Nanobody mutants against a peptidase A2 domain-containing protein

The target is a peptidase A2 domain-containing protein from Candidatus Gottesmanbacteria.

Target sequence: MYTFPYENKRIKEGVIPNPRISLKVHLQSGPVWIRFLVDSGADVTTLPFYPYAELVNFKKNPKEKITIGGIENKGVSGYPFSLNAELKGYKFSLRGYFINSLIEPLLGRLDIWKLFSLTFNNKKLRTEFTPIVG

Starting nanobody, numbered sequentially along the chain: QVQLVESGGRLVQTGGSLRLSCAASGDTLSIYSMGWFRQAPGKEREFVAAISVRTGSTYYADSVAGRFTISRDNAKNTVALQMNSLKPEDTAIYYCAAFVLFRGGELIDYWGQGTQVTVSS

Predicted structure:
């Protein structure tokens, strides 16, 4: 079981839990750590272009562009990515989309929910990732 | 730690121009990139423009491309946003952000308090 303490987020009603985790991403230039909000409502992981595309040396392919979440053709453009990620030594391929309108990385269900059981432990104020296999 | 202070927000008329400025202080040597985000009433905060400190490359949201220009003054650790052809839809609190890449590869975001821009008809 791997654990990540909650961060705090201030809103006008007070302070709420902000369950971000840091994932190690393996790049040709060496590893980086990206903080993702754990988002059980998100089907797939998303990254903002700024600054993450440059950070991971992502190259847009216009042929891979998709429209996400649109009603009446007002969706958001996204570009698919796959990154070599690691959670506390557990390595996996992390797939998702770069979306220009986002401001924070969101960790979705794809790739993650096949590998881990997730618990938001509000008594201990932490997110818990338990490997399903092993 | 990095502290960010925005300035220049005010009331302007549709079609007008405005220049925002953001000054960074503190541990500024590890700043990877700086940018501008905005939040209109009842909406989520959204990306506006950014500049890479390492490469000088600039990035713009589709809604502001061609109207807004981001620039950086290295000597003063200052980032500016020149906003031209302003529309009522540009009304928002504008936030400066800095993304710091620490030794060891951790990317941490820092935010200013925001400056109000209001575009009247």
């Amino acid at each position: 079981m791997y654990t990540f303490p909650y961060e705090n987020k201030r809103i006008k009603e007070g302070v709420i839990p902000n369950p971000r985790i840091s994932l190690k991403v393996h790049l040709q230039s060496g590893p980086v750590w990206i903080r993702f909000l754990v988002d059980s409502g998100a089907d797939v992981t998303t990254l903002p272009f700024y600054p993450y595309a440059e950070l991971v040396n992502f190259k847009k392919n216009p042929k891979e562009k998709i429209t996400i979440g649109g009603i009446e053709n007002k969706g958001v453009s996204g570009y698919p990515f796959s990154l070599n990620a690691e959670l506390k030594g557990y390595k996996f391929s992390l797939r998702g989309y770069f979306i220009n309108s986002l401001i924070e990385p969101l960790l979705g269900r794809l790739d993650i929910w096949k590998l881990f059981s997730l618990t938001f432990n509000n008594k201990k104020l932490r997110t818990e990732f338990t490997p399903i296999v092993g | 730690q990095v502290q960010l202070v925005e300035s220049g927000g005010r009331l302007v008329q549709t079609g007008g121009s405005l220049r925002l400025s953001c000054a960074a202080s503190g541990d500024t040597l590890s700043i990877y990139s700086m940018g501008w985000f905005r939040q209109a009433p009842g909406k989520e905060r959204e990306f506006v423009a950014a500049i890479s400190v390492r490469t000088g490359s600039t990035y713009y949201a589709d809604s502001v491309a061609g109207r807004f220009t981001i620039s950086r003054d290295n000597a003063k650790n200052t980032v500016a946003l020149q906003m031209n052809s302003l529309k009522p839809e540009d009304t928002a609190i504008y936030y400066c952000a800095a993304f710091v890449l620490f030794r060891g590869g951790e990317l941490i975001d820092y935010w200013g308090q925001g400056t109000q821009v209001t575009v009247s008809s």

All structures and binding effects here come from computed models of the complex, not from measurement.

Mutant 1. S33H+M34Y+R54Y+L107V. In the starting design, the first baseline, binder Ser33 grazes target Pro51 and Met34 makes no lasting contact. Binder Arg54 forms a salt bridge with target Glu54, while Leu107 rests against target Tyr52 and shares a backbone hydrogen bond with target Trp33. The combination appears to impair binding severely. No reliable pose emerges. Losing the charge pair may contribute, but the four edits cannot be separated.

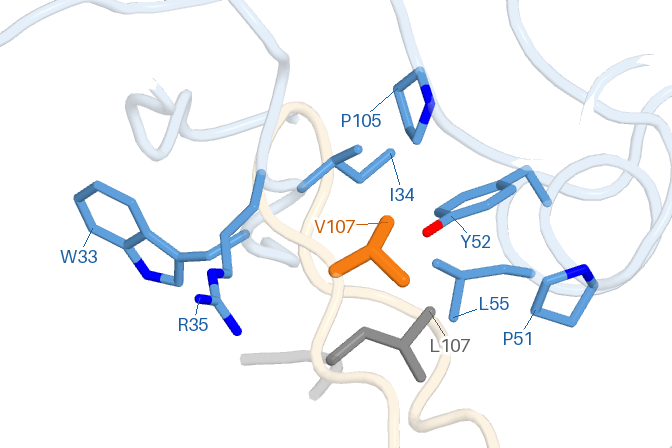
L107V laid onto the baseline pose near target Trp33, Tyr52 and Leu55, with the old side chain gray, the new one orange and target residues blue. Each close-up shows one of several predicted models, with close polar atoms joined by dashes; the text goes by what most predictions agree on, which may be fewer bonds.

Mutant 2. S33D+M34R+R54E+F99Y. The same three binder positions in CDR1 and CDR2 change, along with CDR3 Phe99, which lies against target Pro51. According to the structural model, this set greatly decreases binding. The nanobody finds no dependable placement. Repulsion between the new glutamate and target Glu54 is one possibility, as is a charge at position 34, which usually points into a nanobody's core.

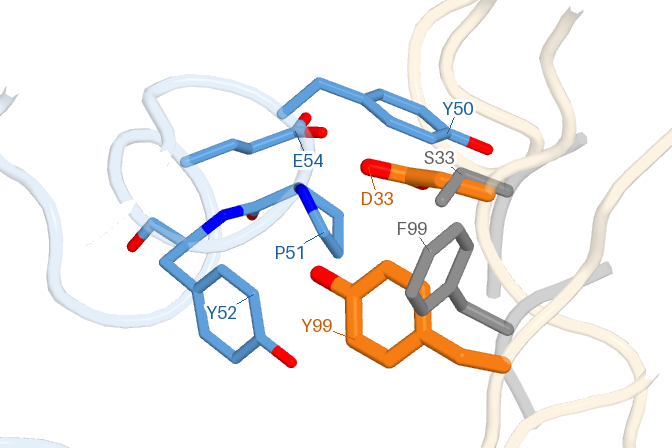
F99Y and S33D laid onto the baseline pose, with target Tyr50, Pro51, Tyr52 and Glu54.

Mutant 3. S33A+S52N+Y59H+D109E. Besides Ser33, this replaces binder Ser52, which hydrogen-bonds to target Glu54, Tyr59, which brushes that glutamate, and Asp109, which pairs with target Arg20 and Arg35. The set is a large predicted loss for binding. The pose is again too uncertain to read. Two edits alter the surroundings of Glu54, though neither can be singled out.

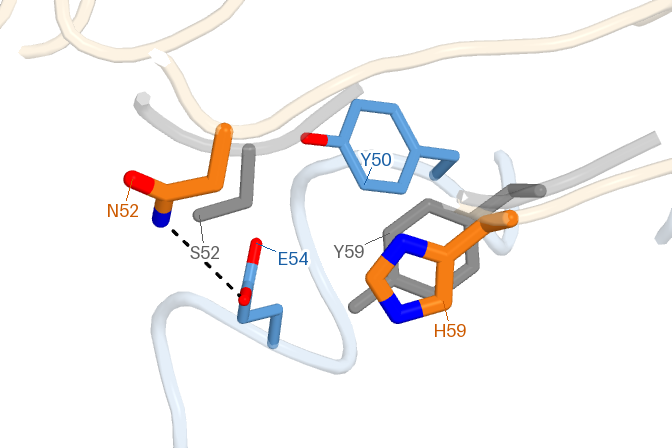
Y59H and S52N beside target Tyr50 and Glu54.

Mutant 4. F99Y. Binder Phe99, in contact with target Pro51, gains a hydroxyl. Should F99Y be adopted, the target is expected to be held about equally tightly. Tyr99 keeps Pro51 and reaches target Tyr50, and binder Tyr59 gains a hydrogen bond to target Glu54, without a clear benefit. The edit alone is thus unlikely to explain mutant 2. The baseline stays.

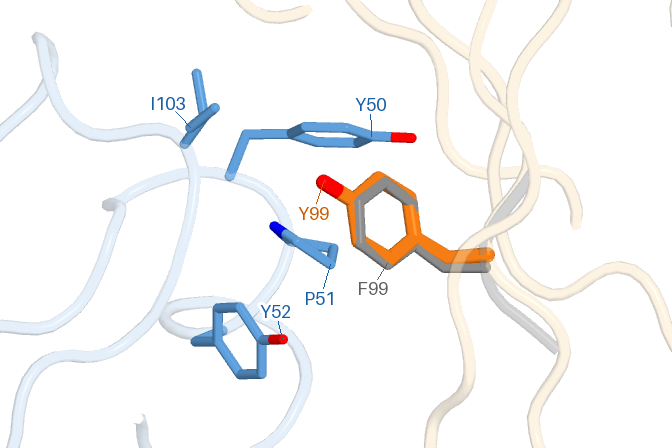
F99Y with target Tyr50, Pro51, Tyr52 and Ile103.

Mutant 5. L101G. Binder Leu101, in CDR3, sits against target Leu55. L101G appears highly detrimental to predicted binding. This single edit leaves no credible pose. Glycine removes a hydrophobic contact and adds backbone freedom, either of which could unsettle the loop.

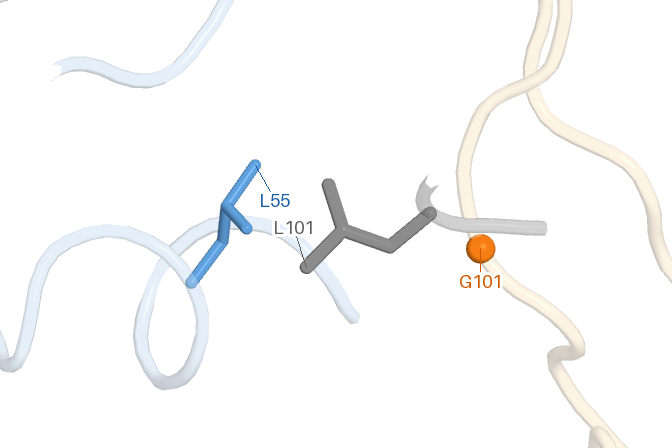
L101G next to target Leu55.

Mutant 6. Y32F+S57N+F99Y+G104S. Binder Tyr32 covers target Pro51, Glu54 and Leu55 and hydrogen-bonds to the Leu55 backbone. Binder Ser57 has no stable partner, Phe99 meets target Pro51, and Gly104 skims target Pro31 and Trp33. The set appears to improve binding in the model and becomes the baseline. Phe32 keeps all three neighbors without the hydrogen bond, while Asn57 and Ser104 add no direct contact of note. As in mutant 4, Tyr99 reaches target Tyr50 and Tyr59 bonds to Glu54. Binder Asp109 loses both salt bridges and Arg45 leaves target Ile103, so these contacts seem dispensable. No one edit can be credited.

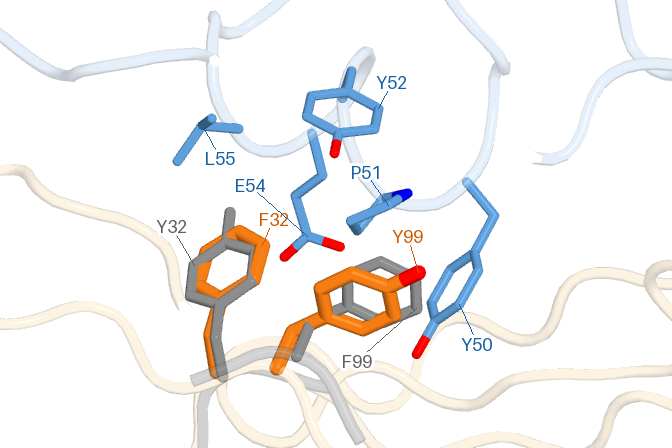
Y32F and F99Y with target Tyr50, Pro51, Tyr52, Glu54 and Leu55.

Mutant 7. A50S+R54F+T55E+Y99L. Binder Ala50 touches target Tyr50, Arg54 and Thr55 make polar contacts with target Glu54, and Tyr99 spans target Tyr50 and Pro51. According to the structural model, these edits sharply decrease binding. No trustworthy complex forms. Removing two partners of Glu54 while placing an acid beside it is a plausible cause.

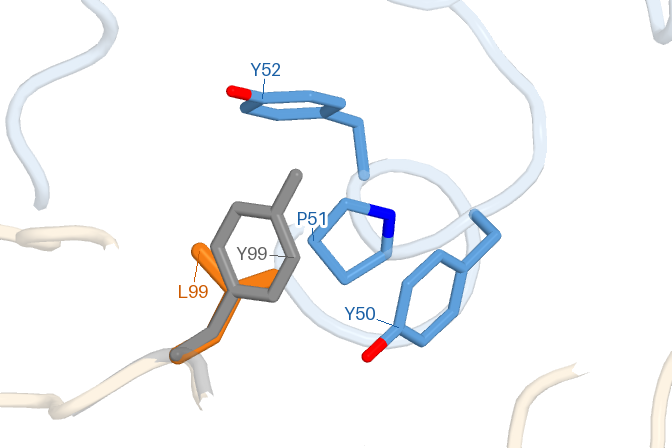
Y99L laid onto the baseline pose, with target Tyr50, Pro51 and Tyr52.

Mutant 8. Y99F. Binder Tyr99, against target Tyr50 and Pro51, returns to phenylalanine. Y99F is predicted to be binding-neutral. Both contacts persist, so the hydroxyl seems unnecessary, and the gain in mutant 6 probably lies among its other edits. The baseline keeps Tyr99.

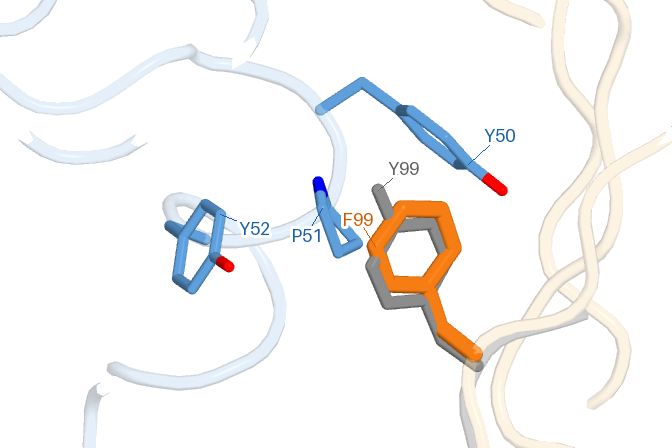
Y99F with target Tyr50, Pro51 and Tyr52.

Mutant 9. Y99L. The same binder ring over target Tyr50 and Pro51 gives way to an aliphatic side chain. Should Y99L be adopted, the modelled hold on the target will be about the same. Leucine keeps both partners while nearby contacts reshuffle: binder Phe47 gains target Leu102, and Phe37 loses target Tyr50 and Ile103. Hydrophobic bulk seems sufficient here, which points to the other edits in mutant 7. The baseline is unchanged.

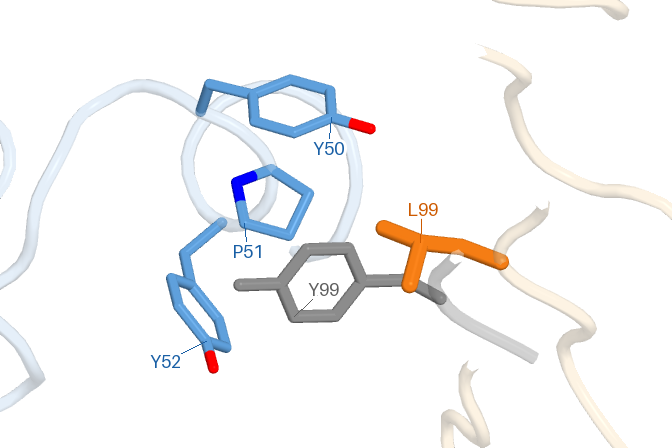
Y99L with target Tyr50, Pro51 and Tyr52.

Mutant 10. S52G. Binder Ser52, in CDR2, hydrogen-bonds to target Glu54. S52G appears beneficial to predicted binding and is carried forward. Gly52 hardly reaches the glutamate, and binder Arg54 loses its salt bridge to it. Instead, binder Asn57 hydrogen-bonds to Glu54 and Thr55 closes against it, while framework Phe37 trades target Ile103 for Leu102. Removing the side chain probably gives the glutamate room to settle among other CDR2 partners.

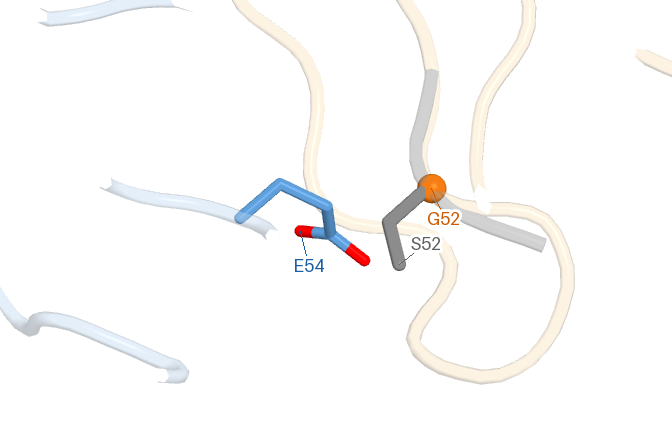
S52G near target Glu54, with the old binder laid onto the new pose.

Mutant 11. Y59F. Binder Tyr59 now lies against target Phe49, Tyr50 and Glu54 and hydrogen-bonds to both the backbone and side chain of Glu54. Y59F appears to impair modelled binding greatly. Phe59 holds no consistent contact, although only a hydroxyl is gone. Those hydrogen bonds likely anchor the ring against the target.

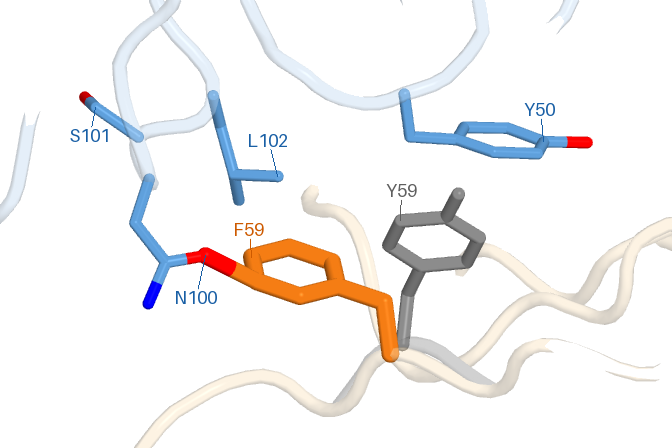
Y59F with target Tyr50, Asn100, Ser101 and Leu102, the old binder laid onto the new pose.

Mutant 12. G52R. Binder Gly52 sits at the edge of contact with target Glu54. According to the structural model, G52R strongly decreases binding. Arg52 does form a salt bridge with Glu54, but the pose shifts, binder Thr55 loses its grip on the glutamate, and Phe37 swaps target Leu102 back for Ile103. The long side chain probably crowds the site, costing more than the complementary charge returns.

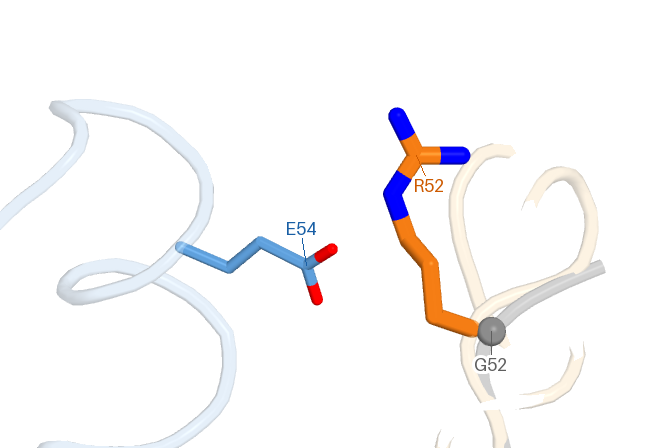
G52R beside target Glu54, with the old binder laid onto the new pose.

Mutant 13. L101Y. Binder Leu101 now touches target Val32 and Leu55. L101Y is computed to be roughly binding-neutral and is not kept. Tyr101 retains both contacts and hydrogen-bonds to the backbone of target Trp33, but binder Ser104 and Gly105 lose their own bonds to Trp33, so the changes may cancel. Taken with mutant 5, this suggests the position needs a sizeable hydrophobic side chain, with some freedom of shape.

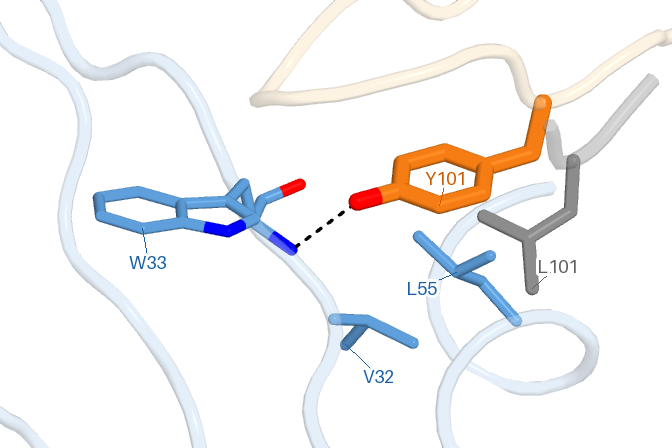
L101Y with target Val32, Trp33 and Leu55.

Mutant 14. T55H+N57D+G105W+L107V. Binder Thr55 and Asn57 both hydrogen-bond to target Glu54, Gly105 pairs its backbone with that of target Trp33, and Leu107 leans on target Tyr52. Should this set be adopted, the target is predicted to be held far more weakly. The model yields no convincing pose. Binder Asp57 could repel Glu54 and a tryptophan could distort CDR3, but neither is tested alone.

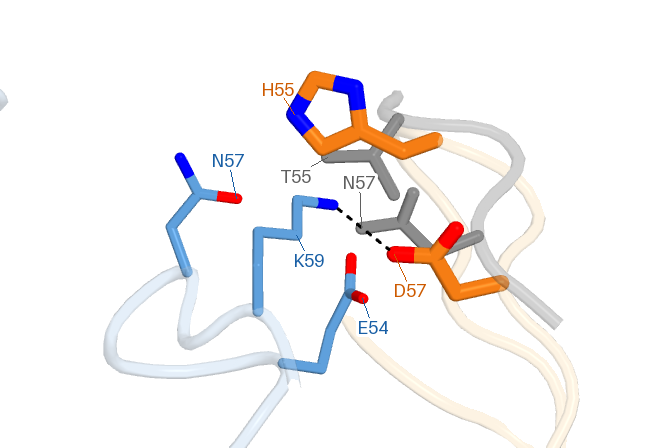
Binder edits N57D and T55H with target Glu54, Asn57 and Lys59.

Mutant 15. Y59N. Binder Tyr59, which joins target Phe49, Tyr50 and Glu54, becomes a short polar residue. Y59N appears strongly detrimental to binding in the model. Asn59 keeps only Tyr50. Binder Ser33 loses its contacts with that tyrosine and Asn57 its bond to Glu54, while binder Asp62 gains a salt bridge with target Lys65. Since phenylalanine also fares badly, the site seems to need a hydrogen-bonding group held at tyrosine's reach.

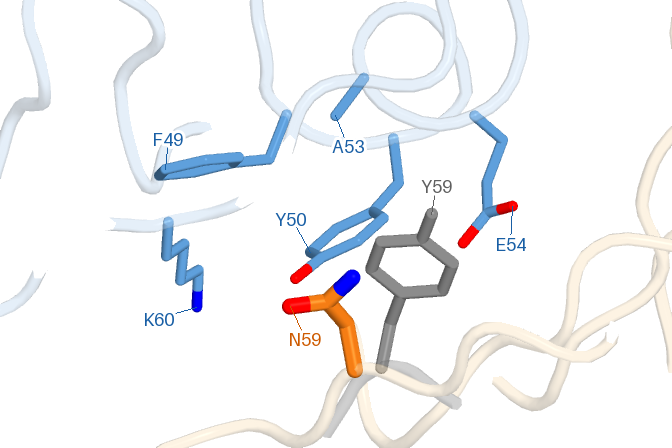
Y59N with target Phe49, Tyr50, Ala53, Glu54 and Lys60.

Mutant 16. F32S+G52Y+Y59I+Y99I. Binder Phe32 covers target Pro51, Glu54 and Leu55, Gly52 lies near Glu54, Tyr59 bonds to it, and Tyr99 meets target Tyr50 and Pro51. The set appears to impair predicted binding. The pose moves: Ser32 makes no lasting contact and Ile59 keeps only target Phe49, though Ile99 retains both partners. Binder Tyr52 contacts target Tyr50 and Glu54 and bonds to the Pro51 backbone. These additions may partly offset the losses, but individual effects are unresolved.

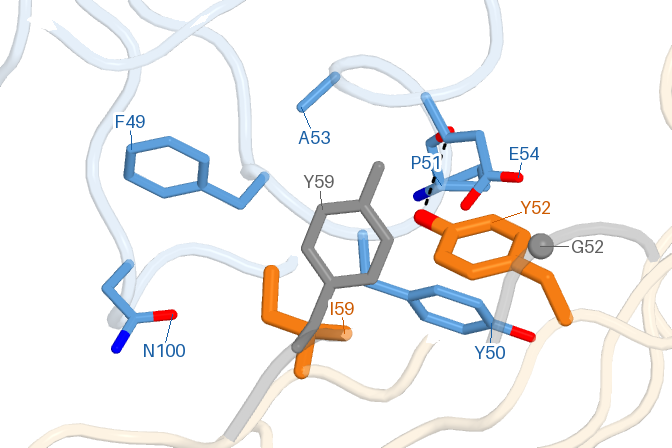
Y59I and G52Y with target Phe49, Tyr50, Pro51, Ala53, Glu54 and Asn100.

Mutant 17. I108S. Binder Ile108, in CDR3, has no persistent contact with the target. According to the structural model, I108S increases binding, and it is kept. Ser108 also stays clear of the target. Neighboring Leu107 moves from target Tyr52 to Leu55, and Ser104 loses a hydrogen bond to target Trp33. The contacts do not clearly explain the gain, which may come from a change in loop shape.

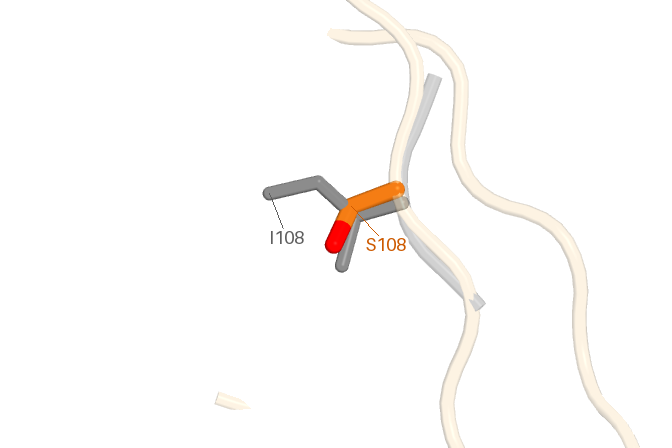
I108S, with no target residue close enough to be drawn.

The best design is mutant 17, which carries Y32F+S52G+S57N+F99Y+G104S+I108S. It has a confidently modelled interface and is predicted to bind far better than the start.

Final sequence: QVQLVESGGRLVQTGGSLRLSCAASGDTLSIFSMGWFRQAPGKEREFVAAIGVRTGNTYYADSVAGRFTISRDNAKNTVALQMNSLKPEDTAIYYCAAYVLFRSGELSDYWGQGTQVTVSS

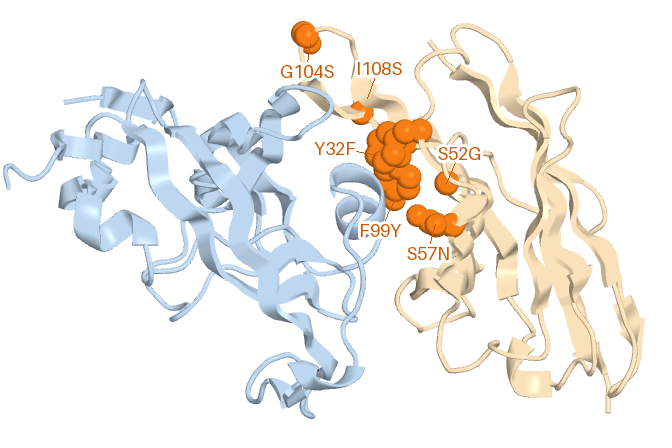
The final complex, with the target pale blue, the binder pale orange and the changed side chains as orange spheres.

The predictions favor a binder that wraps the target's stretch from Phe49 to Leu55. Target Glu54 prefers neutral hydrogen-bonding partners, here binder Thr55, Asn57 and especially Tyr59, with glycine at binder position 52 leaving room. Target Tyr50 is enclosed by binder Ser33, Ala50, framework Phe37 and Phe47, and position 99, where Phe, Tyr and Leu serve equally. Target Pro51 and Leu55 take hydrophobic cover from binder Phe32, with Leu101 and Leu107 also on Leu55. Binder position 101 accepts Leu or Tyr, Gly105 provides a backbone bond to target Trp33, and serine is preferred to isoleucine at binder position 108.

The models argue against replacing binder Tyr59, cutting position 101 down to glycine, or putting bulk at position 52, even to gain a salt bridge. Acidic residues near target Glu54 also look risky, although they were tried only alongside other edits.